Reading a minibinder interface, mutant by mutant

The starting design is an 83-residue minibinder that lays a strand alongside a strand of its target and rests a helix against a target helix. The target is a CGNR zinc finger domain-containing protein from Auraticoccus monumenti. All structures and binding outcomes here are computed, and none has been measured.

Target: METWDGTPEELVLEVLNTTPTVDGTQRDLLSGEEGAALVRRWGGTGEGDRRNLVAARDAVQQIVTTGRTDVDLHALLDEVVQRPRLGTDGLTWRLDAPPAAVLALEFLATWTRLTTEHPGRLRRCANDECSRYLLDRSNANARQWCSMSSCGNRMKARRHHRRSAARG

Starting binder: MSARIRINPGQTLEVEGDNALVLRKGDLKVRVSLEDGDPDNARLVIEAPNPLSADTIAAAISAGMRNPAFRRALRRMARRARR

Structure prediction before any mutation:
């Protein structure tokens, strides 16, 4: 079984990009056998992991695109508990999470770190026919497309055609 | 039962009893335990000297989930539990 070898930040993008638009129809790559295989590749162990990751993905996608936080993650987040504990050397802190919450929690925690360290850099592709997400690591923070090889070149071609048509 | 293994600089992996795997990274203790010997029911506990931020949670989970030695040890523990 091939294991995921990218960075946690790259995993966040991979998860966010599981809802591509194909021929005008948005797909969900986390559904069915393909989704089960992806979740297993990322270290998840079953349907609970997939279901929680789908919920977390959908919530983050809404927040990134609309800024709205009226998302319902209670089934996931209520099972993750952080409490102080008294030991022989004083107070320590303990976080407890059930098995099915771990992958989704990694996704949410990593996304939170990205937002804190790189505000405004995670966003949708500027091509309105595309449903992909990008993380802009450039100094200018002005990257518009998920990739130049797909959406960037396509949008440049549209601008050339409009200019040619207007002159002709 | 199992030896303590260094899996990265500053990180060690140890089996605790018959059913728990412990990764130590700096001041963090990341513990994964099998409930009822079931590998699909592996509970996560992270212990730290300070309240866990999102950054600490991400780092702790990734240290295990993104480490092949941790995953191999977890699979070995799970196979023994199924016996």
């Amino acid at each position: 079984m091939e294991t995921w070898d990218g960075t946690p930040e790259e995993l966040v993008l991979e998860v966010l990009n599981t809802t591509p638009t194909v021929d005008g129809t948005q797909r969900d790559l986390l559904s069915g056998e393909e989704g089960a295989a992806l979740v297993r590749r990322w270290g998840g162990t079953g349907e609970g992991d997939r279901r929680n990751l789908v919920a977390a993905r959908d919530a983050v996608q809404q927040i990134v695109t609309t800024g709205r936080t009226d998302v319902d993650l209670h089934a996931l987040l209520d099972e993750v508990v952080q409490r102080p504990r008294l030991g022989t050397d004083g107070l320590t802190w303990r976080l407890d999470a059930p098995p099915a919450a771990v992958l989704a929690l990694e996704f949410l925690a990593t996304w939170t770190r990205l937002t804190t360290e790189h505000p405004g850099r995670l966003r949708r592709c500027a091509n309105d026919e595309c449903s992909r997400y990008l993380l802009d690591r450039s100094n200018a923070n002005a990257r518009q497309w998920c990739s130049m090889s797909s959406c960037g070149n396509r949008m440049k071609a549209r601008r050339h055609h409009r200019r040619s048509a207007a002159r002709g | 039962m199992s030896a303590r293994i260094r899996i990265n600089p500053g990180q060690t992996l140890e089996v605790e009893g018959d059913n728990a795997l412990v990764l130590r990274k700096g001041d963090l203790k990341v513990r994964v335990s099998l409930e009822d010997g079931d590998p699909d029911n592996a509970r996560l506990v992270i212990e730290a000297p300070n309240p866990l931020s999102a950054d600490t949670i991400a780092a702790a989970i990734s240290a295990g989930m993104r480490n092949p030695a941790f995953r191999r040890a977890l699979r070995r523990m799970a196979r023994r539990a199924r016996r």

In the binder's fifth strand, Leu44, Ile46 and Ala48 form backbone hydrogen bonds with target Ala97, Leu95 and Trp93. Its first helix covers target Leu105 to Arg113, with salt bridges from binder Asp55 to target Arg113 and binder Arg66 to target Glu106. Mutations are always in the binder, and each mutant is compared with the reference, the best design so far.

What do Ile57Leu and Ile61Lys do? Predicted binding is weaker. In the first helix, Leu57 loses contact with target Leu95 and Ala109. Lys61 trades packing against target Leu105 for a salt bridge to Glu106 and a hydrogen bond to the Trp42 backbone. The binder shifts, suggesting that the polar gains do not repay the lost hydrophobic fit.

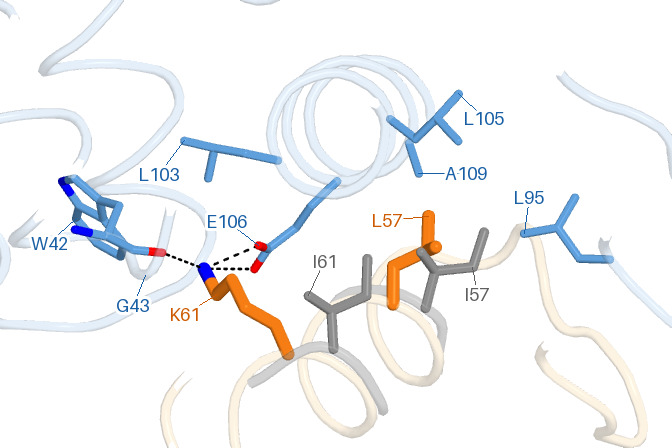
Ile57Leu and Ile61Lys near target Leu95, Leu105 and Glu106, with the old binder overlaid on the new pose; old side chains are gray, new ones orange and target residues blue. Throughout, dashed lines are the polar contacts of just the one model drawn; the text follows the consensus of the predictions, so the two can differ.

How do Asn50Ala and Met65Leu fare? They are predicted to be neutral. Loop residue 50 only grazes target Trp93 either way, while helix residue 65 leaves target Gly43 and brushes Val102. Both seem peripheral.

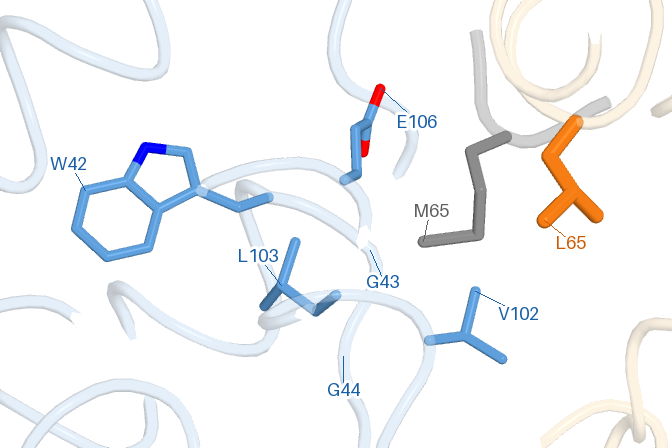
Met65Leu near target Gly43 and Val102.

What about Leu52Lys with Arg71Ile? The calculation strongly disfavors them and yields no reliable placement of the binder. In the reference, loop residue Leu52 lies against target Gln82 and Trp93, and second-helix Arg71 touches target Thr3. A charge beside the tryptophan ring may be costly, but there are no new contacts to judge by.

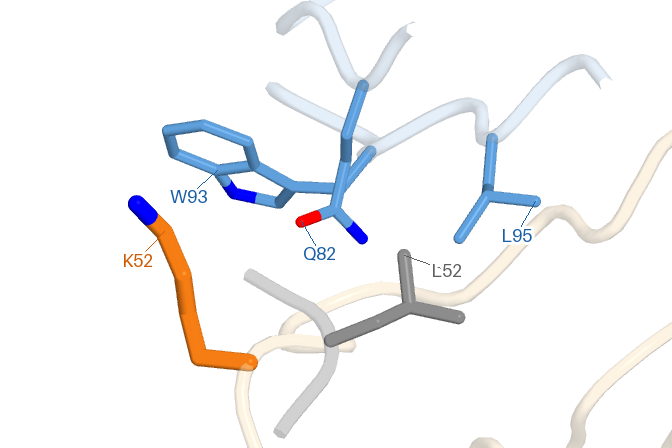
Leu52Lys with target Gln82, Trp93 and Leu95.

How does the design respond to Leu44Gln and Ala58Ser? It underperforms badly in silico. Gln44 keeps the strand pairing but loses packing against target Ala97, and puts a polar amide beside Val102. On the helix, Ser58 adds a hydrogen bond to target Thr110. Polar groups may be poorly compensated in these sheltered spots.

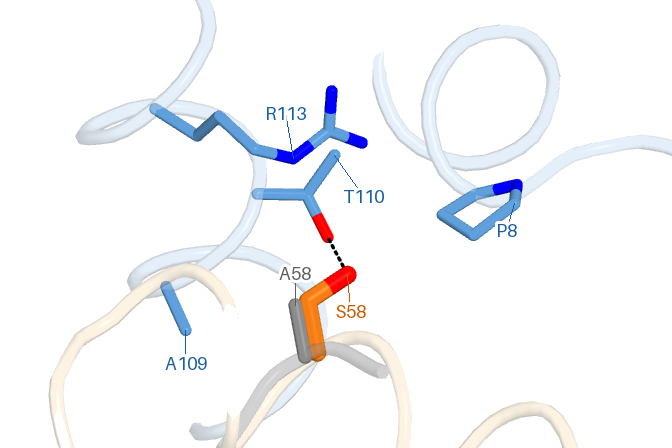
Ala58Ser near target Ala109 and Thr110.

What follows from Leu44Val and Glu47Trp? The mutant is inferior by the score. The shorter Val44 still meets target Val102 but no longer packs against Ala97, perhaps underfilling the site. Along the strand, Trp47 lies on target Arg94 as glutamate did, without the complementary charge.

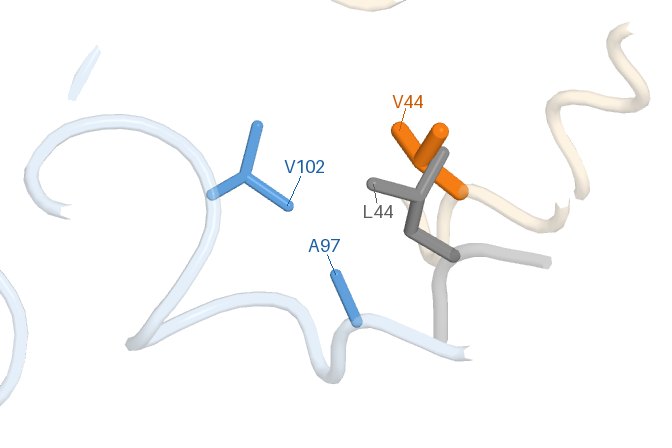
Leu44Val with target Ala97 and Val102.

Where do Ala42Glu and Arg71Glu lead? Predicted binding is about the same. Loop residue 42 stays at the fringe of target Pro99, and residue 71 leaves target Thr3 to skim Arg40 and Gly43. Both sites seem exposed enough to accept a charge.

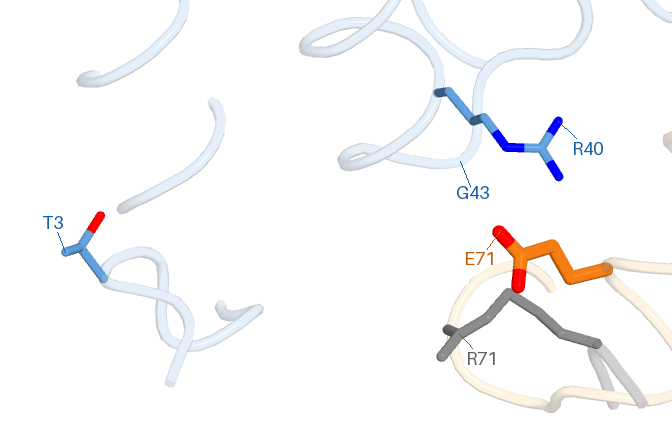
Arg71Glu with target Thr3, Arg40 and Gly43.

What is the effect of Val45Ser and Pro49Phe? The calculation disfavors them. Strand residue 45 exchanges packing on target Arg94 for hydrogen bonds to Arg94 and Asp96. Phe49 reaches target Thr92, where the loop proline made only glancing contacts nearby. Losing valine's strand preference or proline's rigidity could outweigh these gains.

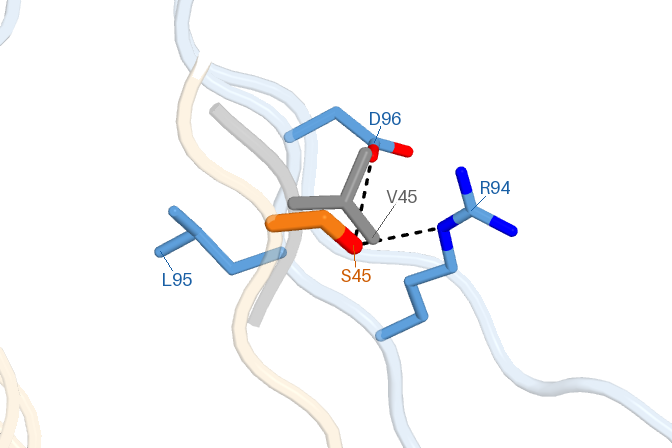
Val45Ser with target Arg94, Leu95 and Asp96.

How do Pro51Ala and Arg66His compare with the reference? They are predicted to be strongly deleterious. Ala51 still touches target Trp93, although neighboring binder Leu52 no longer does. His66 hydrogen-bonds to target Glu106 but loses arginine's salt bridge and its bond to the Trp42 backbone. A looser loop and a shorter, mostly uncharged side chain are both plausible causes.

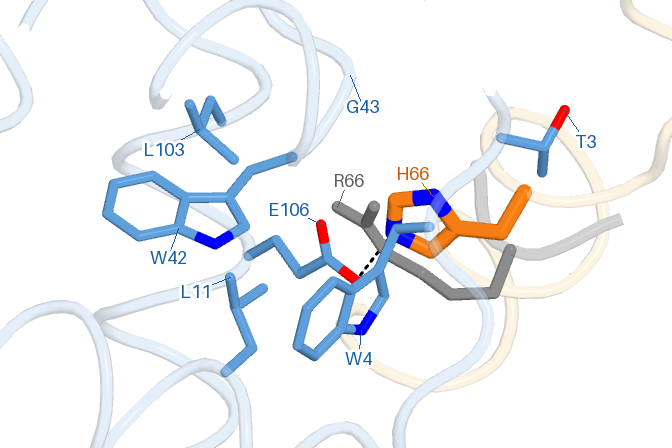
Arg66His near target Trp4, Trp42 and Glu106.

What happens with Leu44Phe and Ala59Ser? The calculation favors the pair, which becomes the reference. Phe44 keeps the strand pairing and contacts with target Ala97 and Val102, and its larger nonpolar surface may fill the site better. On the helix, Ser59 hydrogen-bonds to target Arg113, which alanine scarcely reached. Either mutation could be responsible.

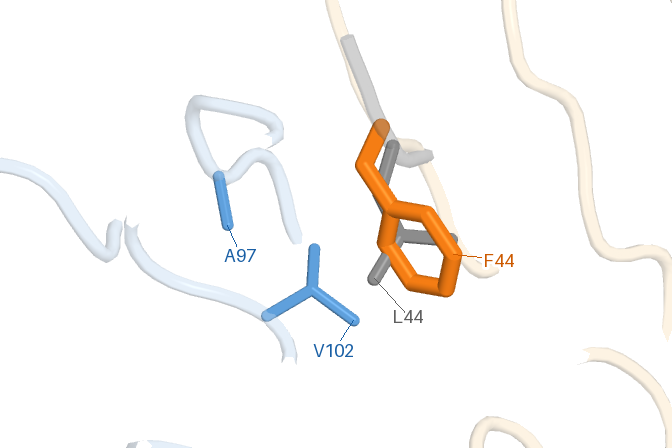
Leu44Phe with target Ala97 and Val102.

What do Ala58Glu and Arg66Met bring? Predicted binding is much weaker. Glu58 bonds to target Thr110 and Arg113 but approaches the negative Glu106, and binder Asp55 loses its own bridge to Arg113. Met66 touches target Trp42 but cannot bridge to Glu106. The charge pairing appears disrupted at both ends of the helix.

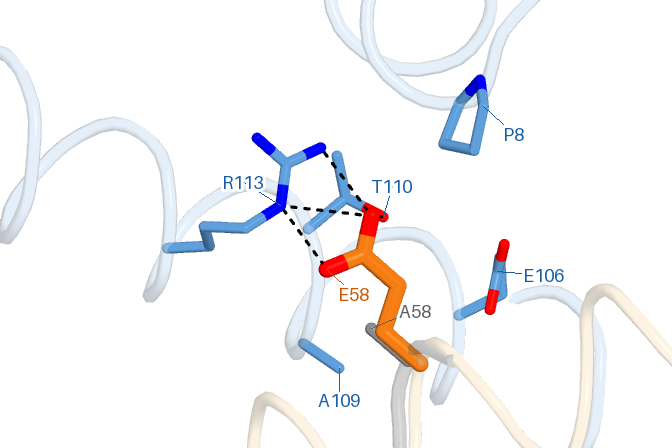
Ala58Glu among target Glu106, Thr110 and Arg113.

And Ala58Thr with Ser62Asp? This mutant underperforms in silico. Thr58 hydrogen-bonds to target Thr110, while Asp62 replaces serine's hydrogen bond to target Glu106 with a like charge nearby. Binder Arg66 also loses its salt bridge. Repulsion may contribute, as may crowding at 58.

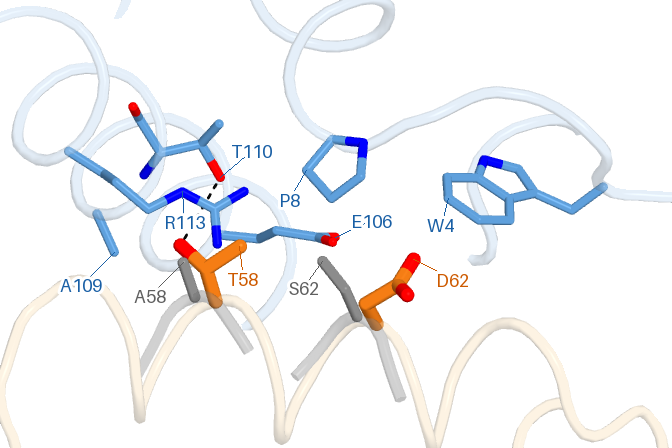
Ala58Thr and Ser62Asp near target Pro8, Glu106 and Thr110.

What comes of Ala42Leu and Ala48Glu? They are far inferior by the score, and no dependable complex emerges. In the reference, Ala42 touches target Pro99 and Ala48 pairs with the target Trp93 backbone. Since position 42 accepted glutamate earlier, disturbed strand pairing at 48 is a reasonable but unproven explanation.

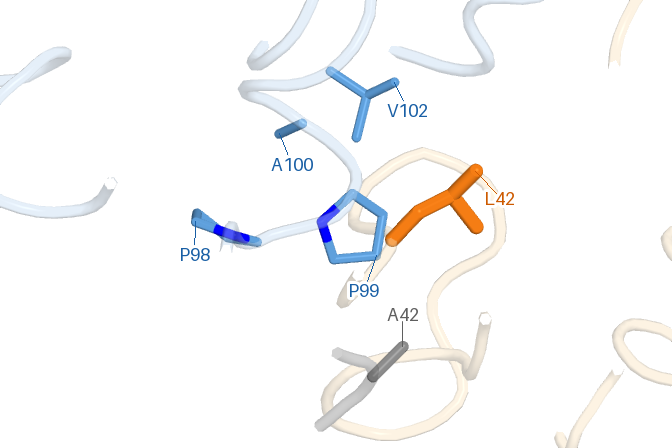
Ala42Leu overlaid on the earlier design's pose, near target Pro98 and Pro99.

How does Pro49Phe do alongside Ser62Arg? The combination is predicted to be highly deleterious. Phe49 again meets target Thr92, and binder Leu52 again loses target Trp93. Arg62 lies against target Pro8 and makes no salt bridge to Glu106, giving up serine's hydrogen bond. An opposite charge nearby does not guarantee a pairing.

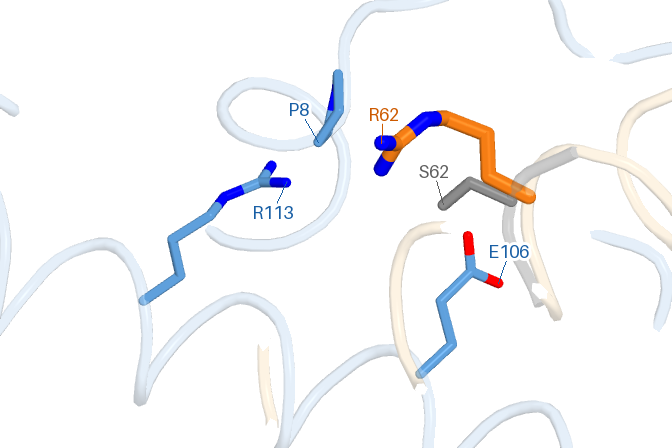
Ser62Arg with target Pro8, Glu106 and Arg113.

What changes with Phe44Tyr and Ala48Leu? Predicted binding weakens sharply. Both keep their backbone bonds, but Tyr44 loses packing against target Ala97, and Leu48 gains no contact for its bulk. The hydroxyl may be unwelcome beside target Val102, or position 48 may lack room.

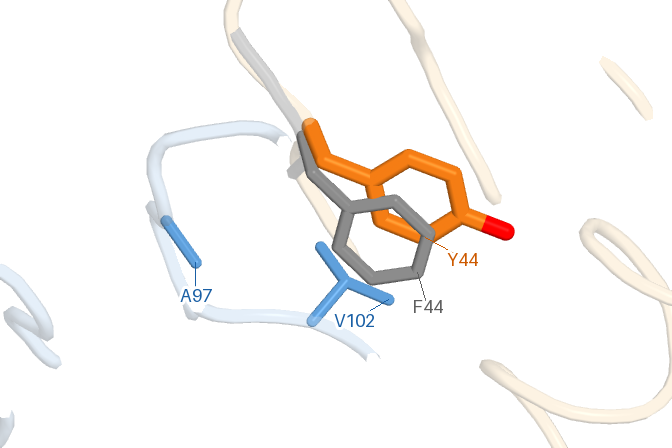
Phe44Tyr with target Ala97 and Val102.

How do Ile46Leu and Asn50Val perform? They outperform the reference in silico and replace it. Leu46 pairs with and packs against target Leu95 just as isoleucine did, and Val50 remains marginal to target Trp93. Elsewhere, binder Glu35 gains a salt bridge to target Arg94, and binder Ser62 loses its bond to Glu106. The contacts do not clearly explain the gain.

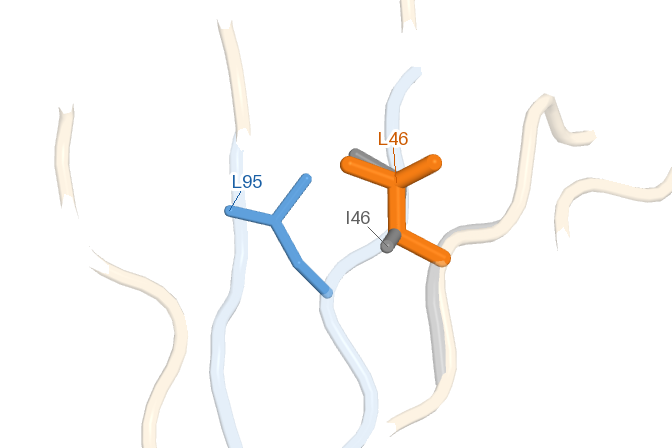
Ile46Leu with target Leu95.

What results from Val50Trp and Ala78Gln? The calculation disfavors this mutant. Trp50 hardly engages target Trp93 despite its size. In the second helix, Ala78 nestled against target Thr45 and Pro99, whereas Gln78 holds no stable contact, suggesting that a small side chain fits better.

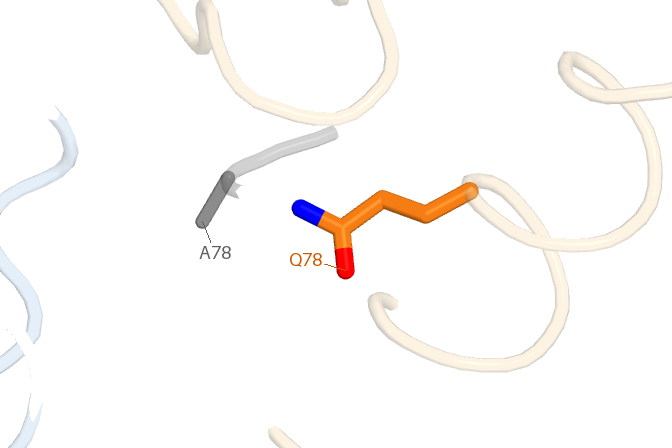
Ala78Gln, with the old binder overlaid on the new pose and no target residue close enough to show.

The best design overall carries Leu44Phe, Ile46Leu, Asn50Val and Ala59Ser. It is superior to the start by the score, and its interface is predicted with confidence.

Final binder: MSARIRINPGQTLEVEGDNALVLRKGDLKVRVSLEDGDPDNARFVLEAPVPLSADTIASAISAGMRNPAFRRALRRMARRARR

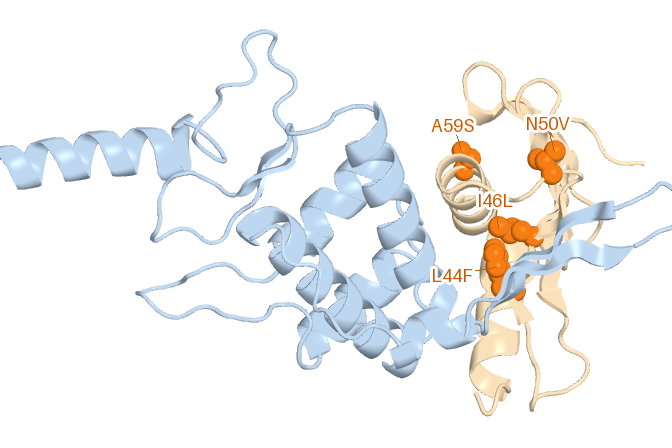
The final complex, with the target pale blue, the binder pale orange and side chains that differ from the start as orange spheres.

What does this target want from a binder? Mutations came in pairs, so preferences at single positions remain inferences. The predictions favor a strand paired with target Trp93, Leu95 and Ala97, with a large nonpolar side chain at binder 44, leucine at 46 and alanine at 48. In the following loop, they favor keeping prolines at 49 and 51, and leucine at 52 against target Trp93.

On the binder's helices, they favor isoleucines at 57 and 61 over target Leu105, alanines at 58 and 78, and Asp55 and Ser59 facing target Arg113. Ser62 and Arg66 also seem worth keeping, although neither holds a steady contact in the final model. Binder positions 50, 65 and 71 look more permissive. The calculation argues against polar or undersized residues at 44, added bulk at 48, 58 or 78, charge at 52, 61 or 62, and trading hydrophobic packing for extra hydrogen bonds.